The starting design is a 70-residue helical minibinder that lays its first helix along a strand and the adjoining loops of a bacterial HIT domain-containing protein.

Target sequence: MCYDKNNTFAKILRGDIPSNTIYEDYYTLAFKDIDPCTPFHVLIVPKGDYVSLSDFSQKASDSEILGFVRAIGNIIYQFNLAEKGYRIVANSGSDANQEVLHFHLHMLAGRKLGSMCK

Starting binder: SIAQEISAIFIALREIEQRLRAGAADEEMRRAIEEIKRGPPERWEPGISPERLRELLAELAERARELASQ

Co-folded model of the target and the binder:
């Protein structure tokens, strides 16, 4: 599976289209989902060209991986999500309905989230 | 926290880049901003000291003034 540099998140990363950015550092960009399903619904992406979590884990440098995980923690702290809780979801492939082939996490919070799928 | 300050800087730079694109492609200024953001990789590492962060902010401010004078 080859990375397509014209995917929506690649465009957001390089600034070709706007986003509602809530966090950015050297390694990571996070922005609000345009069609949120919870009061807090944010997408978190590494800046490198990785199609999925497995691609990221296999190809990213140690500093990219560390920086990405630290950014997730920074977001949780910045928005005070630890007390009431949050859910992180990584979708990969067609069974998971991955529509954009740039590795991203959904971070969902702000209400009771219900059970995991059945 | 230092992480929040770094994030605020990156978000501000992203907003500036968006405004420049709307102003019909100041490509040289976009390229200069990207160079500042990338710098030496260790420039933006987690754990950067407050003193080092202030140095980076001063550098960014100086480069912004230089670009605005062109």
């Amino acid at each position: 599976m080859c990375y397509d540099k014209n995917n929506t998140f690649a465009k957001i990363l390089r600034g070709d289209i706007p986003s509602n950015t809530i966090y950015e550092d050297y390694y990571t960009l996070a922005f609000k989902d345009i069609d949120p399903c919870t009061p807090f619904h944010v997408l978190i992406v590494p800046k490198g060209d990785y199609v999925s979590l497995s691609d990221f884990s296999q190809k990213a440098s140690d500093s990219e991986i560390l920086g990405f995980v630290r950014a997730i923690g920074n977001i949780i702290y910045q928005f005070n999500l630890a007390e009431k809780g949050y859910r992180i979801v990584a979708n990969s492939g067609s069974d998971a309905n991955q529509e954009v082939l740039h590795f991203h996490l959904h971070m969902l919070a702000g209400r009771k989230l219900g059970s995991m799928c059945k | 926290s230092i992480a929040q300050e770094i994030s605020a800087i990156f978000i501000a730079l992203r907003e500036i880049e968006q405004r420049l694109r709307a102003g019909a492609a100041d490509e040289e200024m976009r390229r200069a901003i990207e160079e500042i953001k990338r710098g030496p990789p260790e420039r933006w590492e987690p754990g950067i000291s407050p003193e080092r962060l202030r140095e980076l902010l001063a550098e960014l401010a100086e480069r912004a003034r230089e670009l605005a004078s062109q």

Ser7, Phe10 and Ile11 of this helix cover the target from Thr21 to Tyr26, while binder Arg14 and Arg21 pair with target Glu24 and Asp16, respectively. The second helix and a loop add further contacts. All structures, and all verdicts on binding, come from computation rather than measurement. Each mutant is made from and compared with the template, the best design so far.

F10H+I11S alters two first-helix residues: Phe10, which rests on target Glu24, Asp25 and Tyr26, and Ile11, which covers target Thr21, Ile22 and Tyr23. Predicted affinity is far lower, and the mutant cannot be reliably placed. Lost nonpolar surface is a likely cause, although the two replacements cannot be separated.

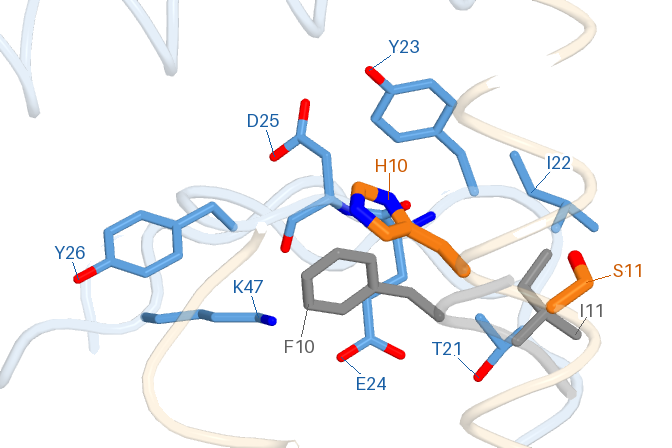
F10H+I11S overlaid on the template near target Thr21 to Tyr26, with old side chains gray, new ones orange and target residues blue. In every panel, a dashed line is a polar contact in that particular model; some don't hold up in repeat predictions, and the text doesn't count them.

F10R exchanges only the ring lying on target Glu24 to Tyr26. The mutant is far inferior by the score and has no dependable binding mode. Despite the acidic neighbors, a flexible cation apparently cannot stand in for the ring.

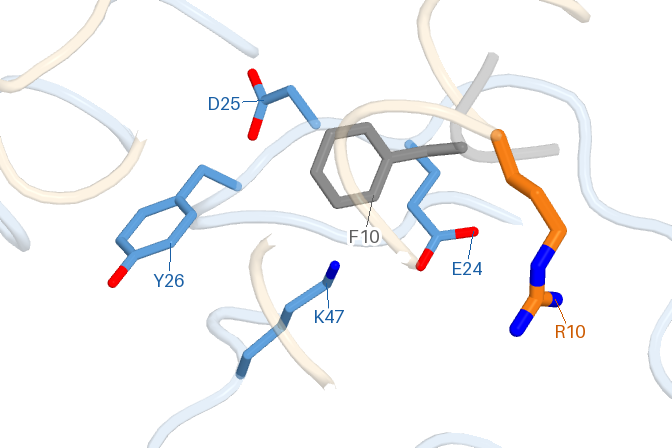
F10R beside target Glu24, Asp25, Tyr26 and Lys47.

R14L+Q18M removes an arginine that hydrogen-bonds to the backbone of target Ile12 and Leu13, pairs with Glu24 and touches Leu29; binder Gln18 only grazes target Gly15, Ile17 and Pro18. The change is computed to be strongly unfavorable, leaving the placement uncertain. Leucine can make none of the arginine's polar bonds, a plausible explanation, though Met18 may contribute.

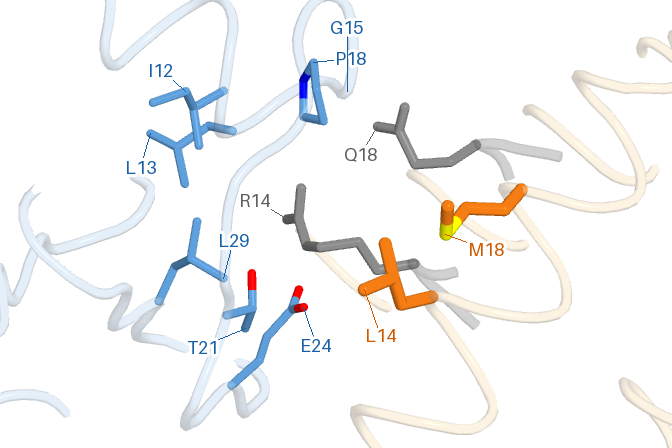
R14L+Q18M overlaid near target Ile12, Leu13, Gly15 and Glu24.

S7N enlarges a serine that sits against target Tyr23 and hydrogen-bonds to the backbone of Glu24. Predicted affinity is lower. No reliable complex emerges, perhaps because the amide needs more room than this close approach allows.

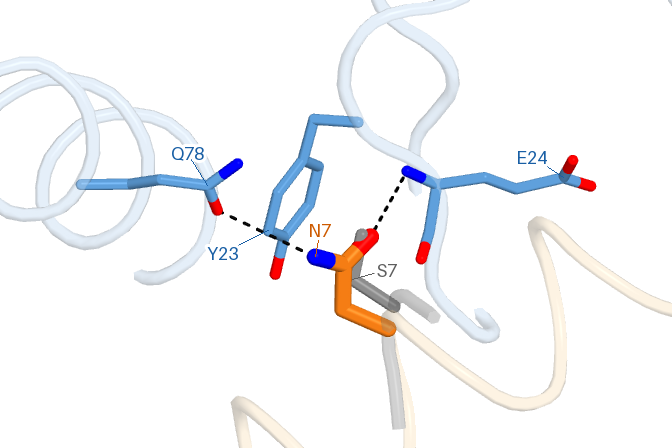
S7N with target Tyr23, Glu24 and Gln78.

F10Q+K37G replaces both the ring over target Glu24 to Tyr26 and a second-helix lysine salt-bridged to target Glu24. The modelled interface deteriorates sharply, and its contacts cannot be assigned. Lost packing, lost charge pairing and a helix loosened by glycine could each play a part.

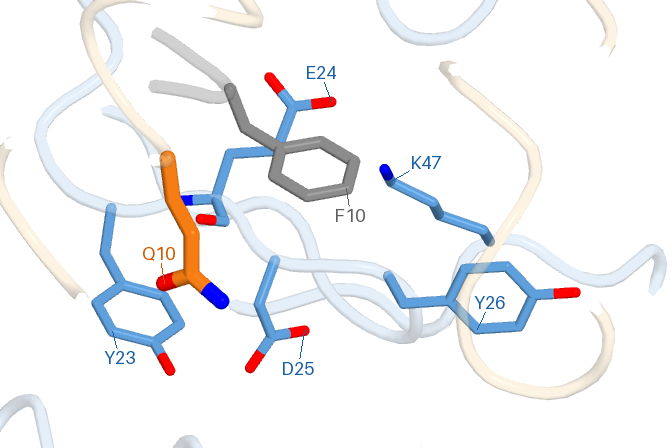
F10Q overlaid near target Tyr23 to Tyr26 and Lys47.

S7H puts an imidazole where the serine meets target Tyr23 and the Glu24 backbone. This mutant is inferior by the score, with no well-defined position on the target. As with asparagine, excess bulk is a reasonable inference.

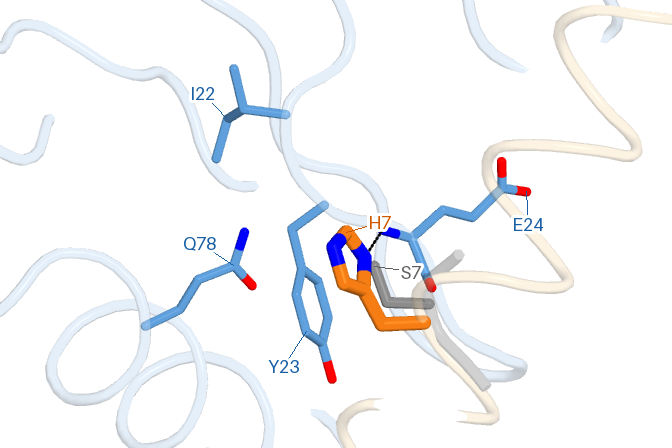
S7H among target Ile22, Tyr23, Glu24 and Gln78.

S7N+P41G changes the same serine along with a second-helix proline that touches target Tyr26. The pair is computed to be unfavorable, and its placement is unresolved. Since S7N alone behaves similarly, little can be concluded about Gly41.

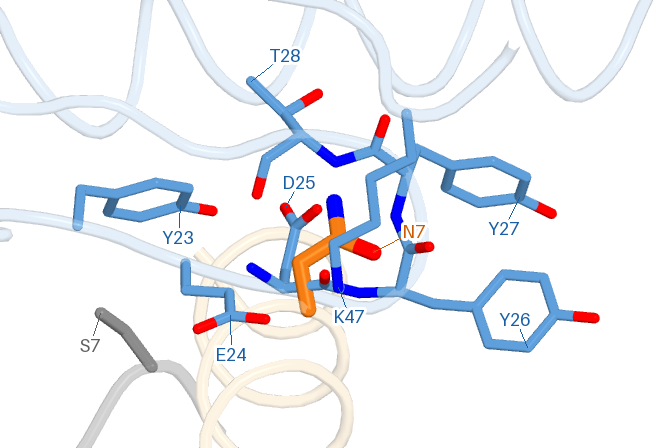
S7N overlaid on the template, with target Tyr23 to Thr28.

P41Y substitutes a large aromatic residue for that proline beside target Tyr26. Predicted affinity is far higher, and the mutant becomes the template. Tyr41 lies against target Tyr26 and Tyr27 and hydrogen-bonds to the Tyr26 backbone. Elsewhere, binder Gln4 reaches target Gln78, while binder Ile11 and Arg21 lose contact with target Tyr23 and Gly15, respectively. Broader packing on the aromatic loop, secured by a hydrogen bond, probably outweighs these losses.

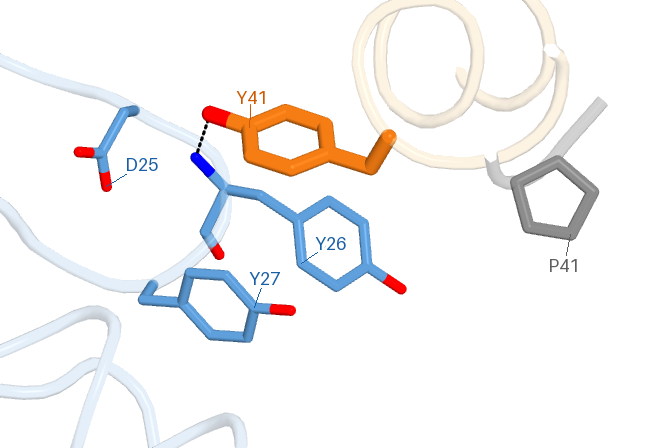
P41Y with target Asp25, Tyr26 and Tyr27.

A3P+R21N alters both ends of the first helix, where Ala3 touches target Asn74 and Arg21 bonds to target Asp16 and the backbone of target Arg14. The score is essentially unchanged, and the template is retained. Pro3 keeps the Asn74 contact, whereas Asn21 makes no lasting one. The Arg21 salt bridge thus seems dispensable, unless proline offsets its loss.

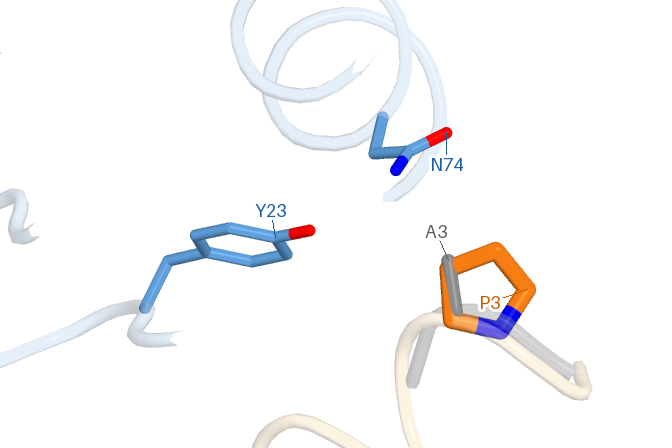
A3P near target Tyr23 and Asn74.

A3P+F10L changes the alanine at target Asn74 and the phenylalanine on target Glu24 to Tyr26. The modelled interface deteriorates greatly. Pro3 only brushes Asn74, Leu10 misses Tyr26, and binder Tyr41 loses its hydrogen bond and its contact with target Tyr27. Binder Ile11 gains target Ile22 and Tyr23, but binder Arg14 approaches the like-charged target Lys47. Leucine is the likelier cause, as the preceding mutant tolerates Pro3.

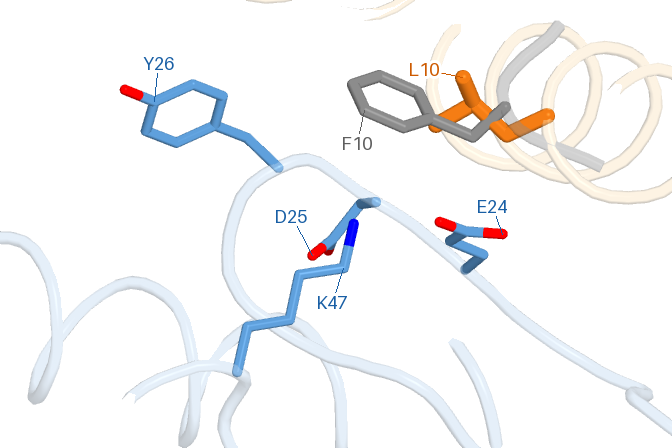
F10L beside target Glu24, Asp25, Tyr26 and Lys47.

Q18V+A24G replaces a glutamine that skims target Gly15 and a binder loop alanine with no persistent target contact. The mutant is superior by the score, and both replacements are carried forward. Val18 still only skims Gly15 and Gly24 gains no partner, so the contacts do not explain the result.

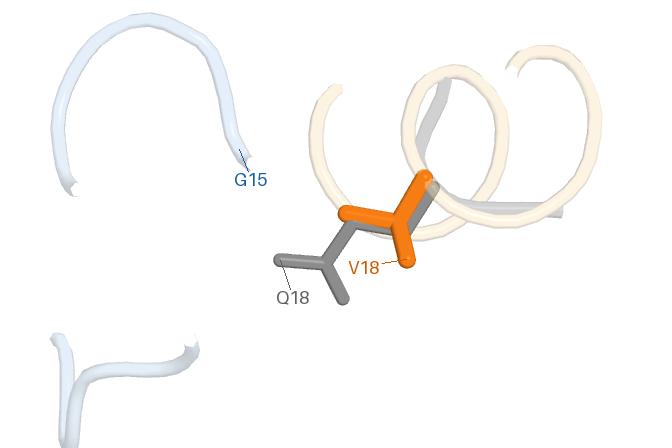
Q18V next to target Gly15.

F10Y adds a hydroxyl to the ring resting on target Glu24, Asp25 and Tyr26. Predicted affinity is lower. Tyr10 keeps all three partners and binder Ile11 gains target Ile22, but target Tyr26 loses its hydrogen bond to binder Tyr41 and a contact that binder Arg38 makes in this template. Accommodating the hydroxyl may displace the second helix.

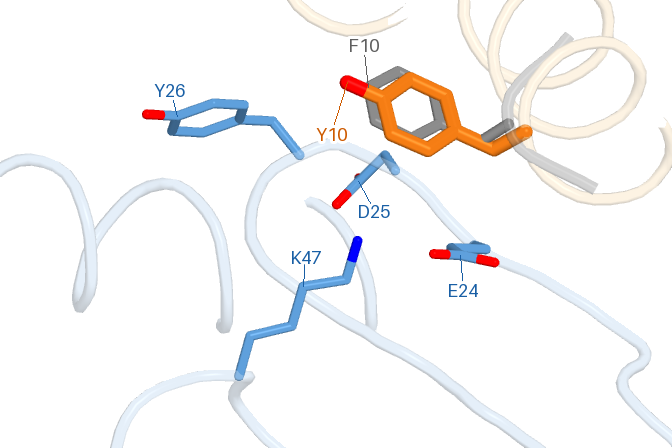
F10Y with target Glu24 to Tyr26 and Lys47.

F10N trades the same ring, on target Glu24 to Tyr26, for a short amide. The replacement is computed to be highly unfavorable and yields no trustworthy complex. Asparagine is probably too small and polar to cover this surface.

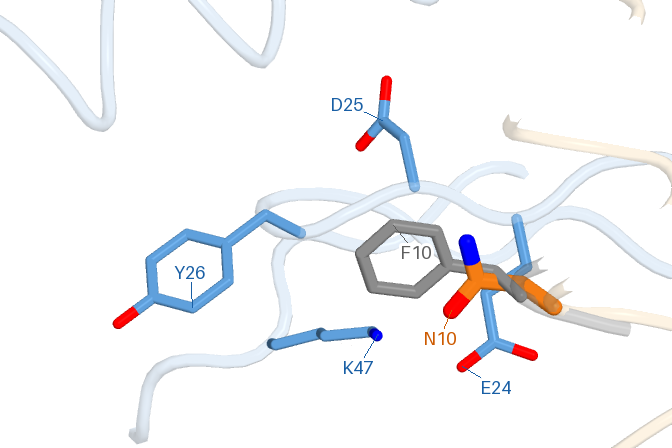
F10N near target Glu24, Asp25, Tyr26 and Lys47.

F10H, now on its own, offers these three target residues a smaller, polar ring in place of phenylalanine. The mutant is far inferior by the score, and its orientation is indeterminate. Aromatic character alone appears insufficient.

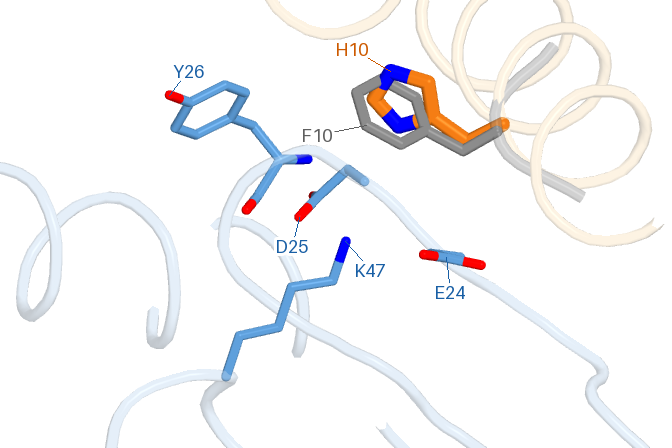
F10H overlaid near target Glu24 to Tyr26 and Lys47.

F10L+V18A shrinks the side chain on target Glu24 to Tyr26 and the valine bordering target Gly15. Predicted affinity is much lower. Leu10 again misses Tyr26, which also loses binder Arg38 and the hydrogen bond from binder Tyr41. Ala18 has no stable contact, binder Ala3 leaves target Asn74, and binder Arg14 nears target Lys47, although binder Arg21 gains a bond to the Gly15 backbone. The resemblance between the two Leu10 mutants implicates leucine, without isolating it.

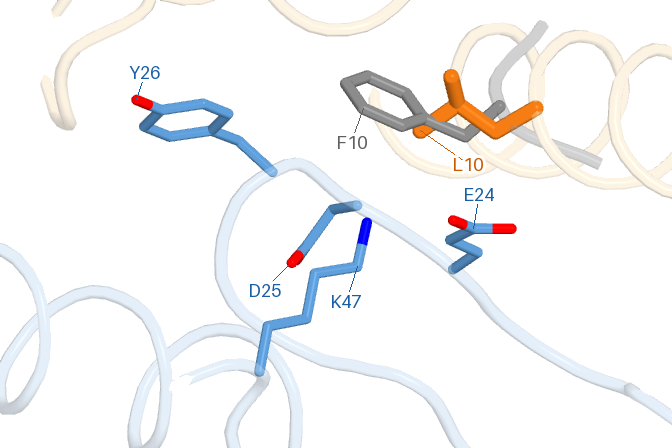
F10L with target Glu24, Asp25, Tyr26 and Lys47.

A3P+G39E changes the alanine touching target Asn74 and a second-helix glycine with no regular partner on the target. The modelled interface improves, making this mutant the template. Pro3 keeps the Asn74 contact and Glu39 makes no sustained one, so the contacts offer no explanation. Proline near a helix start and removal of a helical glycine could each steady the binder, but neither can be credited alone.

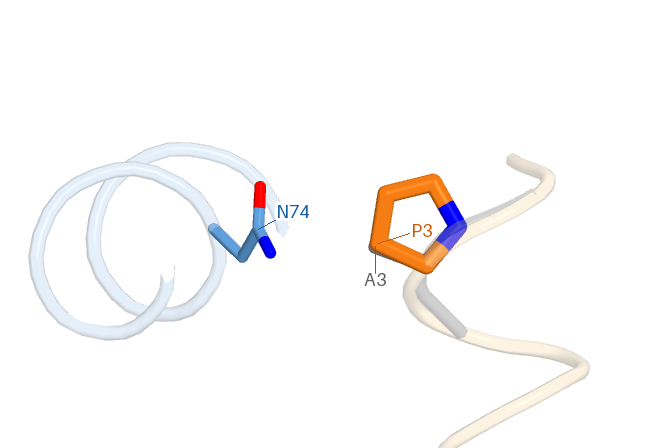
A3P beside target Asn74.

S7N, made in this template, again replaces the serine at target Tyr23 and the Glu24 backbone. It is computed to be strongly unfavorable. Asn7 preserves both contacts and adds a hydrogen bond to target Gln78, but binder Gln4 loses Gln78, and target Thr21 contacts binder Arg14 instead of Ile11. The larger residue may shift the helix at a cost that the new bond does not repay.

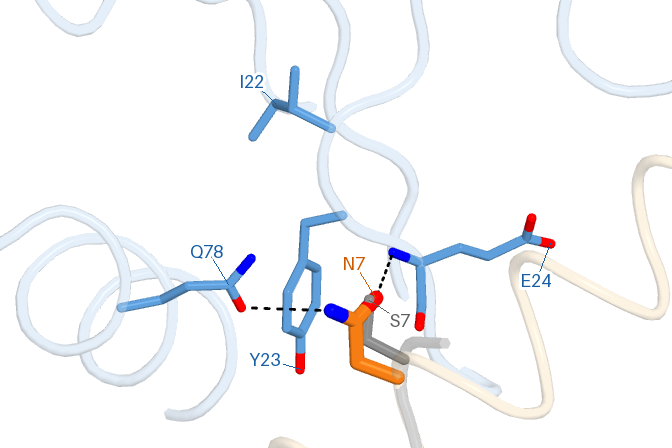
S7N among target Ile22, Tyr23, Glu24 and Gln78.

The best design overall is A3P+Q18V+A24G+G39E+P41Y, which is far superior to the start by the score and has a confidently predicted interface.

Final binder: SIPQEISAIFIALREIEVRLRAGGADEEMRRAIEEIKREPYERWEPGISPERLRELLAELAERARELASQ

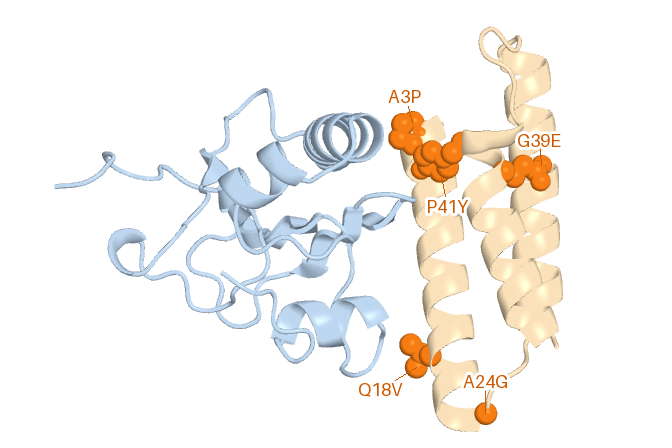
The final complex, with the target pale blue, the binder pale orange and side chains that differ from the start as orange spheres.

For this target, the predictions favor a helix along target Thr21 to Asp25, with aromatic packing around target Tyr26. Binder position 10 calls for phenylalanine, whose nonpolar ring spans target Glu24 to Tyr26. Position 41 benefits from tyrosine, which engages target Tyr26 and Tyr27 and bonds to the loop backbone. Position 7 suits a small hydrogen-bonding residue, serine. Binder Arg14, which bridges the target's helix backbone and Glu24, and the nonpolar binder Ile11 appear worth keeping, though each is tested only alongside another replacement. Pro3 with Glu39, and Val18 with Gly24, are favored as binder pairs, and binder Arg21 seems less critical.

The predictions disfavor asparagine or histidine at position 7 and polar or charged residues at position 10, where leucine also appears unsuitable and even tyrosine is inferior. An added hydrogen bond or contact is not favored in itself when it comes with the loss of neighboring packing.